An arginine at the start of a helix stands out among the mostly nonpolar side chains at this site on an S-layer homology domain-containing protein from Paenibacillaceae. The binder is a helical miniprotein of 87 residues.

Target sequence, possibly a single domain of the protein: MSITRAELAMMGAKAVGATITLVTTTGFADDSEIPAWARSAIFSIKELGILKGRSHNIFAPQATATRAEAITLIMNLIQAK

Starting binder: SLSEIIEILLGYILRSPGASAASVESAIATLKGISPEELKSVEGQKRLLEKLKEVFSNYIPYLSEEERREIEEALRRFEEMIRRKEQ

Co-folded model of the target and the binder:
């Protein structure tokens, strides 16, 4: 089973209880690739610093999340609480 | 819940073609026993980190050099954050 980076962002936002904020843009260079269902979560976790983008300000929402990214998310979730 | 999210992420991290079934089952069982309250403690975070290191060592032969280095960096950052809490 694989998880996309958009799904990883949704999981992170849900774990910290992030407030849903309706946004038109996330601030990532690939904003047009970010699906509507993940847009608010990706914005929230970027603002909270829980999950960062990749090089060149790209979020890559459809890319497979790496094990290193999942470990980093767990670490940040623990610290956020 | 936070516990449920971490459990899903750990399952994702632990799933690898080369991992020993016994090692993965042991790590999952240990990690499922750690409550959200324990994960806020230095001791709980140390237990989590040690199990992640153990599982990662079983995966090394099956990882690219790039993925190995990325995971090692993530684990070093995790260890450093725990050490800051000990001070």
């Amino acid at each position: 089973m694989s998880i996309t980076r958009a799904e990883l962002a949704m999981m992170g936002a849900k774990a910290v209880g992030a407030t849903i904020t309706l946004v038109t843009t996330t601030g990532f260079a690939d904003d047009s690739e970010i699906p509507a269902w993940a847009r608010s979560a990706i914005f929230s976790i970027k603002e909270l610093g829980i999950l960062k983008g990749r090089s060149h300000n790209i979020f890559a929402p459809q890319a497979t999340a790496t094990r290193a990214e999942a470990i980093t998310l767990i670490m940040n979730l623990i610290q956020a609480k | 819940s936070l516990s449920e999210i971490i459990e899903i992420l750990l399952g994702y991290i632990l799933r690898s073609p080369g991992a020993s079934a016994a090692s993965v089952e042991s790590a999952i069982a240990t990690l499922k026993g750690i409550s959200p309250e324990e994960l806020k403690s230095v001791e709980g975070q140390k237990r989590l980190l040690e199990k992640l290191k153990e599982v990662f060592s079983n995966y090394i032969p099956y990882l690219s050099e790039e993925e190995r280095r990325e995971i090692e960096e993530a684990l070093r950052r995790f260890e450093e954050m725990i050490r800051r809490k000990e001070q």

All structures and effects on binding described here are computed predictions, not laboratory measurements. Each round mutates the reference, meaning the best binder so far. Target residues are always marked as such, and all others belong to the binder.

Q: Round 1 makes I8->L, L10->F, R15->M and A74->G. I8 touches target M11, L10 target I74, R15 target M1 and R67, and A74 target A68 and I71. What happens?

A: Computed binding goes down sharply, and no reliable complex emerges. Glycine may weaken its helix, or phenylalanine may crowd target I74, but the causes cannot be separated.

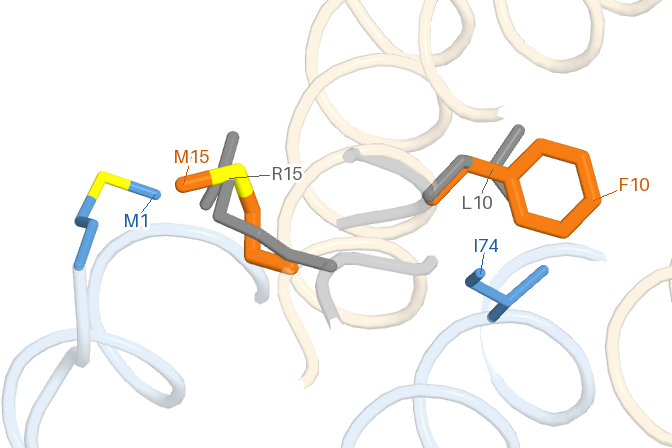
R15->M and L10->F near target M1 and I74, with old side chains gray, new ones orange and target residues blue. These views use one predicted model apiece and draw its polar contacts as dashes; some don't hold up in repeat predictions, and the text doesn't count them.

Q: Round 2 tries R15->T and E67->Q. R15 touches target M1 and makes a backbone hydrogen bond to target R67, the salt-bridge partner of E67. How do neutral replacements fare?

A: They are predicted to be very damaging. The binder cannot be placed confidently, plausibly in part because glutamine cannot balance the target arginine's charge.

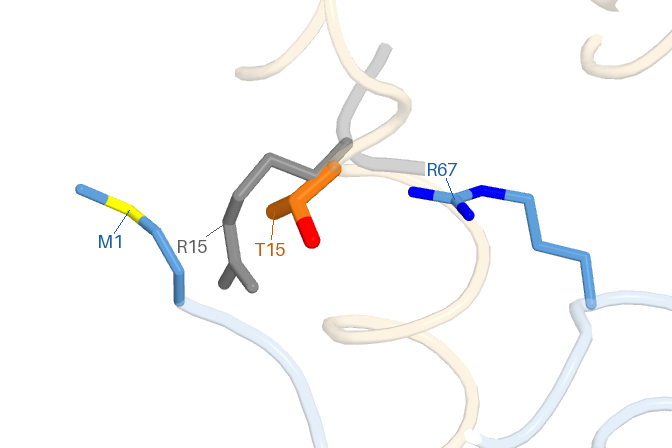
R15->T beside target M1 and R67.

Q: Round 3 makes K51->V and V55->S in helix 4, where neither residue steadily touches the target. Does it matter?

A: The pair is expected to help and enters the reference. F78 gains contact with target I78, while K40 leaves target K81. The new residues make no steady contact either, so the benefit is presumably indirect.

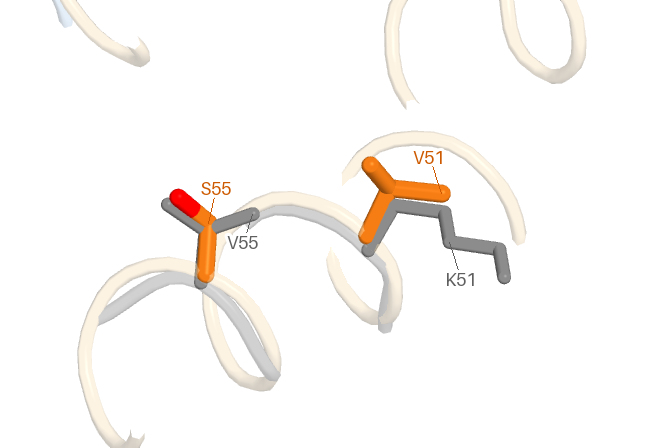
K51->V and V55->S, with no target residue close enough to draw.

Q: Round 4 introduces Y12->W, S16->W and L75->Y. Y12 lies against target M1, S2, I3, A65 and A70, hydrogen-bonding to the backbone of target A65. S16 grazes target R67, and L75 meets target I71. What do larger side chains do?

A: The predicted effect is strongly negative. W12 bonds to the backbone of target M1 instead, W16 rests on target R67, Y75 retains target I71, and A74 loses target A68. The added bulk may disturb a close fit.

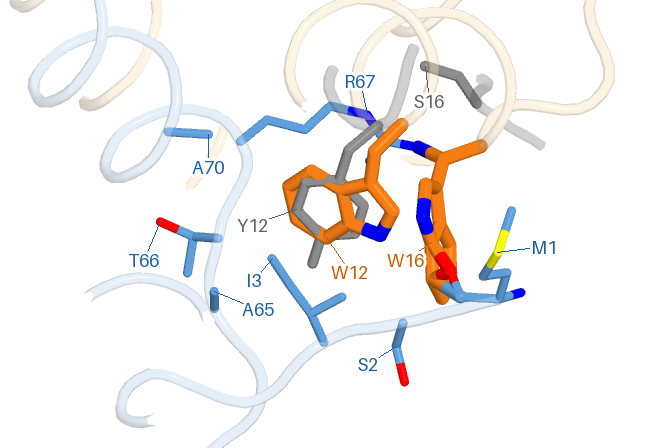
Y12->W and S16->W among target residues including M1, A65 and R67.

Q: Round 5 tests E70->R and A74->L. E70 skims target T66 and A68, and A74 sits against target A68 and I71. What is the result?

A: This is expected to be a far weaker binder, with no dependable placement. Leucine may not fit the alanine's space, and the new arginine could repel target R67.

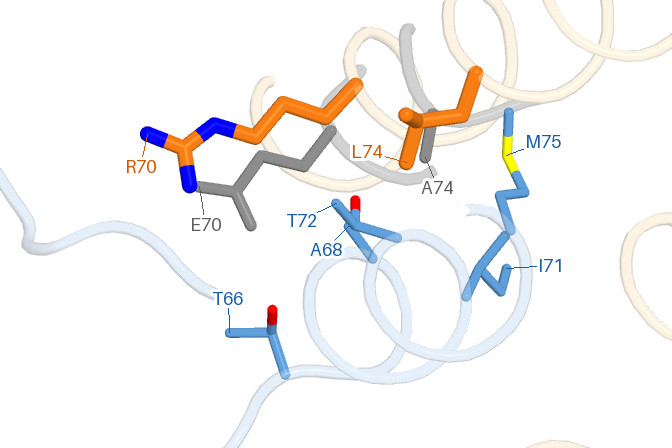
A74->L and E70->R facing target T66, A68, I71, T72 and M75.

Q: Round 6 combines I13->A, R77->K and M81->K. I13 covers target A70 and I71 and has a backbone hydrogen bond to target R67. R77 lies near the like-charged target K52, and M81 touches target M75, I78 and Q79. Which way does the prediction move?

A: Computed binding goes down. All three replacements only brush the target, and L75 loses target I71. Contacts gained elsewhere apparently fail to offset the thinner nonpolar packing.

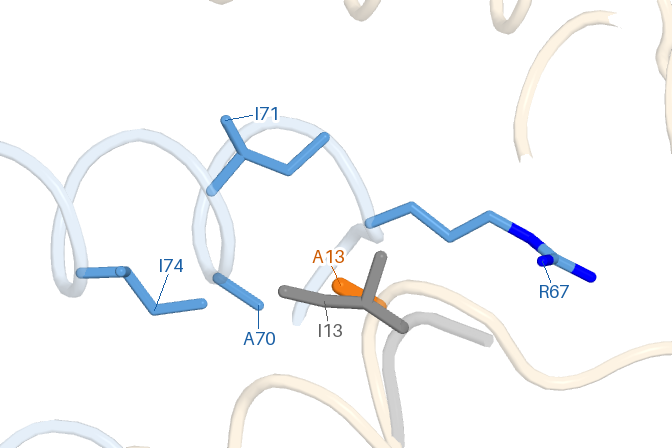
I13->A near target R67, A70, I71 and I74.

Q: Round 7 makes L2->K and V42->S. L2 leans on target L77 and K81, while V42 has no steady target partner. What follows?

A: The pair is predicted to be tolerated, without clear gain, so the reference stays. K2 hydrogen-bonds to the backbone of target L77 and A80, and I6 reaches target L77, perhaps just compensating for the leucine.

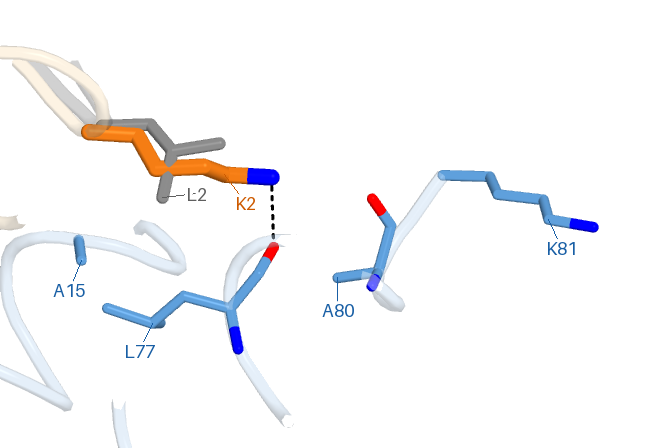
L2->K with target A15, L77, A80 and K81.

Q: Round 8 tries Q45->Y and M81->N. Both original residues touch target I78, and M81 also meets target M75 and Q79. How does this compare?

A: The mutations are expected to hurt badly, and no convincing complex forms. Short, polar asparagine may cover this greasy patch poorly, or tyrosine may crowd it.

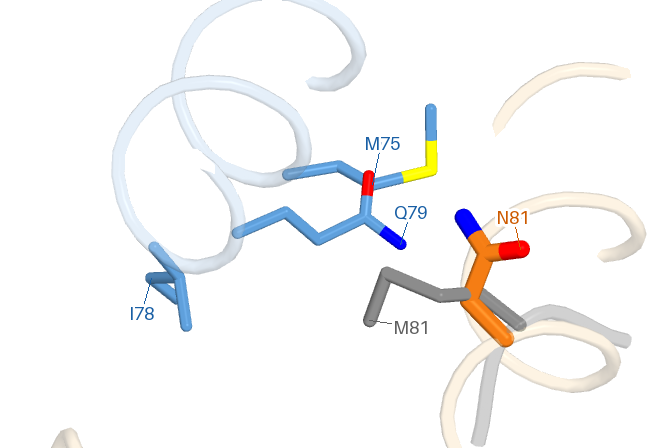
M81->N opposite target M75, I78 and Q79.

Q: Round 9 pairs I13->V, over target A70 and I71, with F78->M, over target M75 and I78. What do these nonpolar swaps do?

A: Computed binding is about unchanged, and neither is kept. V13 preserves the isoleucine's contacts, M78 holds target M75 but loses target I78, and Q45 gains a hydrogen bond to target Q79. Similar chemistry probably preserves the fit.

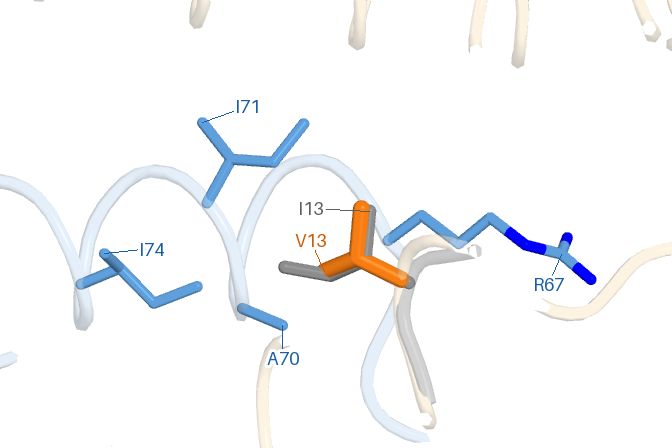
I13->V against target R67, A70, I71 and I74.

Q: Round 10 joins L2->K, I13->V and S16->A. L2 touches target L77 and K81, I13 engages target R67, A70 and I71, and S16 grazes target R67. What comes of the combination?

A: It is predicted to be advantageous and becomes the reference. K2 repeats its backbone bonds and touches target A15 and L77, I6 reaches target L77, and A16 settles on target R67. V13 keeps its packing but loses the backbone bond. Alanine may suit the arginine's nonpolar stem, though no variant isolates it.

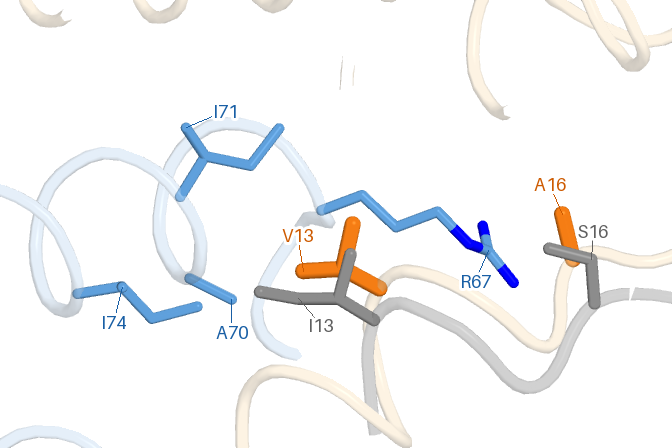
I13->V and S16->A beside target R67, A70, I71 and I74.

Q: Round 11 makes V13->T, E67->D and F78->Y. V13 covers target A70 and I71, E67 pairs with target R67, and F78 touches target M75. Are close relatives interchangeable?

A: Here computed binding goes down steeply, leaving the binder's position uncertain. The new hydroxyls may be costly to bury, and aspartate may be too short for the salt bridge.

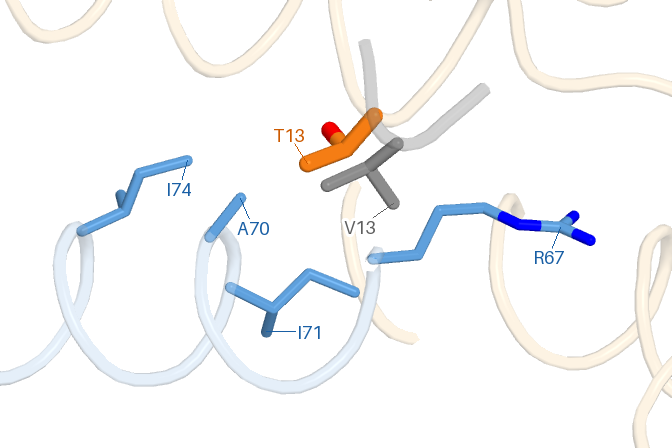
V13->T with target R67, A70, I71 and I74.

Q: Round 12 tests L10->A, Y12->R and E70->L. L10 meets target I74, Y12 lies among target S2, I3, A65 and A70, and E70 skims target T66 and A68. What is expected?

A: A much weaker binder is expected, and no trustworthy arrangement appears. Losing the tyrosine ring and shortening the leucine plausibly removes useful packing.

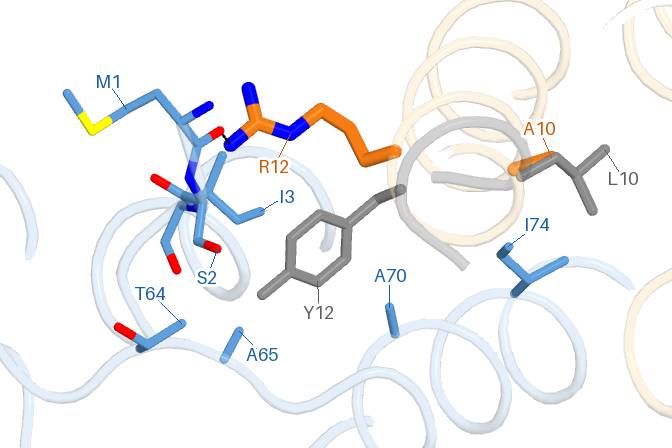
Y12->R and L10->A near target residues including I3, A65, A70 and I74.

Q: Round 13 brings R15->Q, I71->F and M81->L. R15 has its backbone bond to target R67, binder I71 touches target R67 and A68, and M81 meets target M75 and Q79. How does the variant do?

A: The predicted effect is heavily negative. Q15 keeps the bond and F71 contacts target R67 and I71, but the E67 salt bridge disappears, A16 and L75 lose their contacts, and L81 hardly reaches target M75. The ring may displace its neighbours around the target arginine.

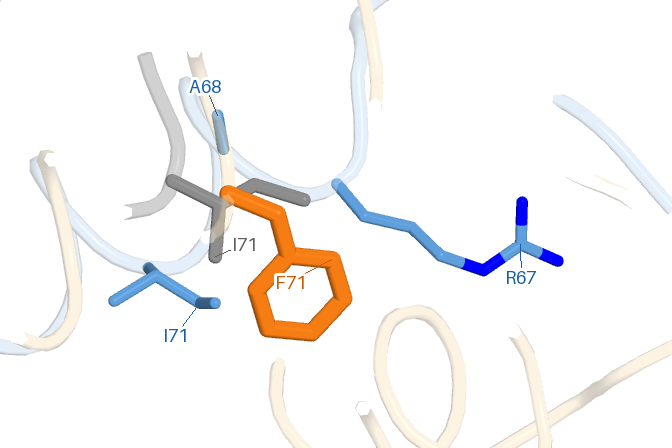
Binder I71->F against target R67, A68 and I71.

Q: Round 14 makes A19->S in a loop, A22->E and S23->Q in helix 2, and F56->E in helix 4. None of the originals steadily contacts the target. What results?

A: Computed binding goes up, and all four are carried forward. They still lack steady contacts, but L48 reaches target I78, L63 meets target R67 and V13 regains its backbone bond, while L10 and A16 lose their contacts. The helices may settle differently, though the contacts give no direct explanation.

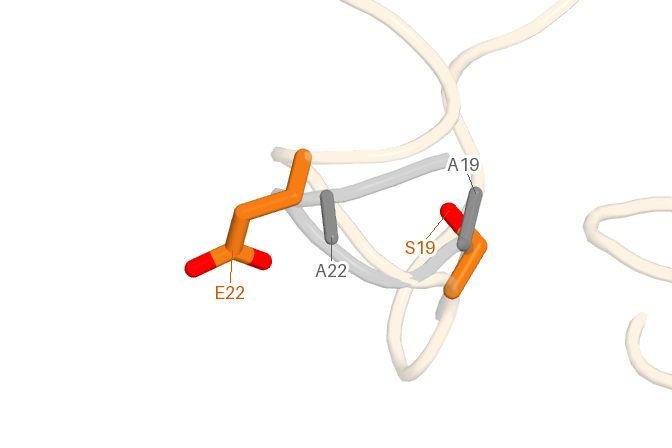
A19->S and A22->E, with the old binder laid onto the new pose and no target residue near enough to draw.

Q: Round 15 tries K2->L, R15->W, L48->Y and L63->Q. K2 touches target A15 and bonds to target L77 and A80, L48 touches target I78, and R15 and L63 engage target R67. What is the effect?

A: The set is predicted to be severely damaging. Y48 contacts target I74 and I78, but L2 keeps only target A15, W15 merely brushes target R67, and Q63 has no steady partner. The lost hydrogen bonds may outweigh the added packing.

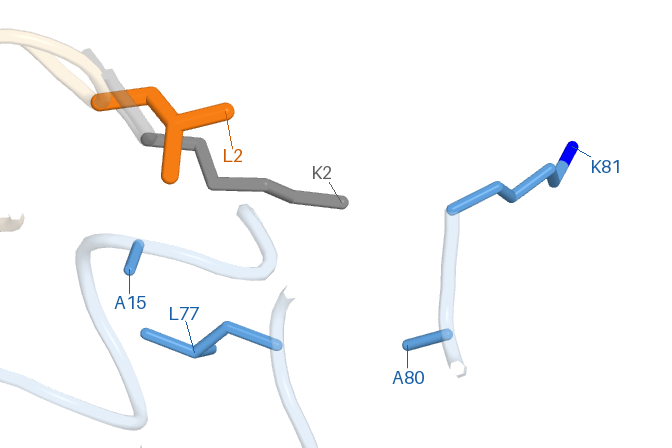
K2->L near target A15, L77, A80 and K81.

Q: Round 16 combines I6->E, Y12->M, Q45->V and K85->Y. I6 touches target L77, Y12 lies against and bonds to target A65, Q45 touches target I78, and both Q45 and K85 hydrogen-bond to target Q79. Where does this lead?

A: It is expected to hurt greatly, with no reliable placement. Likely contributors are the removal of hydrogen-bonding groups and a new charge beside a target leucine.

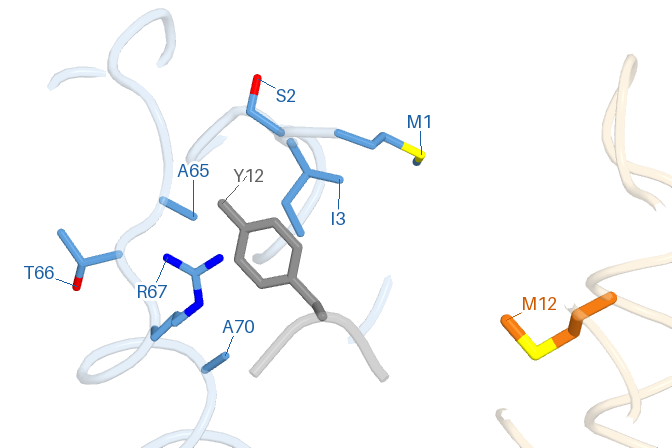
Y12->M, with the variant laid onto the earlier design's pose, near target residues including S2, I3, A65 and A70.

Q: Round 17 makes S35->P in a loop and Y59->F in helix 4, both without steady target contact. Does the prediction change?

A: The predicted effect is negative. Neither new residue engages the target, but L63 leaves target R67 and L10 regains target I74. These contacts do not reveal the cause.

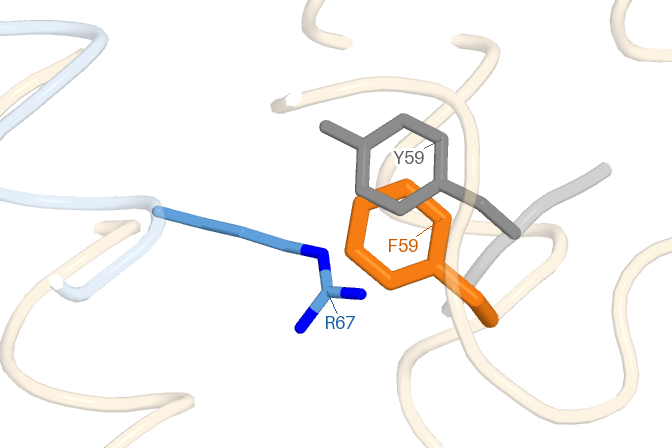
Y59->F with target R67.

Q: Round 18 tests I5->V, G18->P, E43->P and M81->V. I5 touches target M11, K14 and A15, and M81 target M75 and Q79, while G18 and E43 have no steady partners. How does it fare?

A: Computed binding goes far down, and the binder shifts. V5 loses target K14, V81 disengages, P18 grazes target T66 and P43 stays clear. A16 engages target R67 in place of R15 and L63, and L48 leaves target I78. Shorter side chains and backbone strain from proline could both contribute.

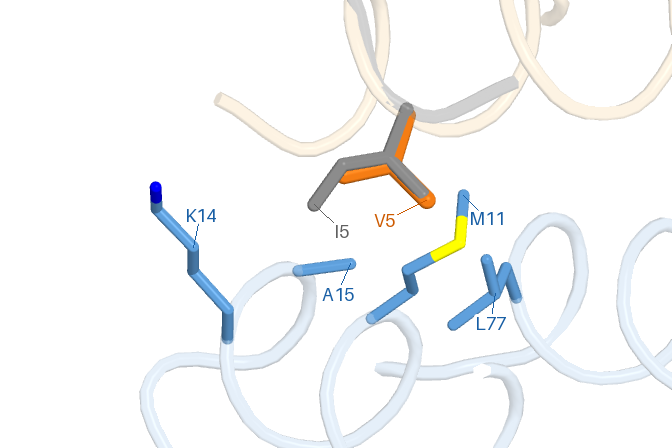
I5->V beside target M11, K14, A15 and L77.

The best design is the reference from round 14, which is expected to be a far stronger binder than the start. It carries L2->K, I13->V, S16->A, A19->S, A22->E, S23->Q, K51->V, V55->S and F56->E.

Final binder: SKSEIIEILLGYVLRAPGSSAEQVESAIATLKGISPEELKSVEGQKRLLEVLKESESNYIPYLSEEERREIEEALRRFEEMIRRKEQ

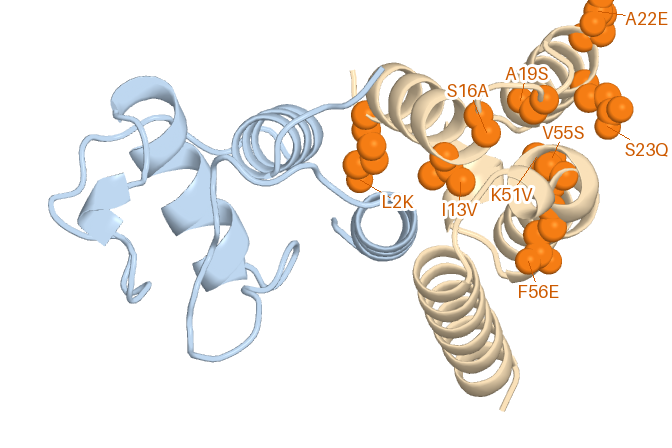
The whole final complex, with the target pale blue, the binder pale orange and side chains that differ from the start as orange spheres.

Because every round changes several residues, preferences at single positions are inferences. The predictions favor closely fitted nonpolar side chains on helices 1 and 5. I5, I8 and L9 gather around target M11, and valine or isoleucine at 13 covers target A70 and I71. Binder I71, the small A74 and L75 meet target I71, while M81 and phenylalanine or methionine at 78 cover target M75.

Around this core, the predictions favor glutamate at 67 to pair with target R67, backbone hydrogen bonds to that arginine from positions 13 and 15, and tyrosine at 12 to bond with target A65. At the edge, K2 bonds to target backbone, and Q45 and K85 bond to target Q79. Positions outside the interface can move computed binding either way. The changes to avoid, on these predictions, are added bulk at 12, 71, 74 or 75, hydroxyls at 13 and 78, a neutral or shorter residue at 67, and replacement of the long, flexible M81.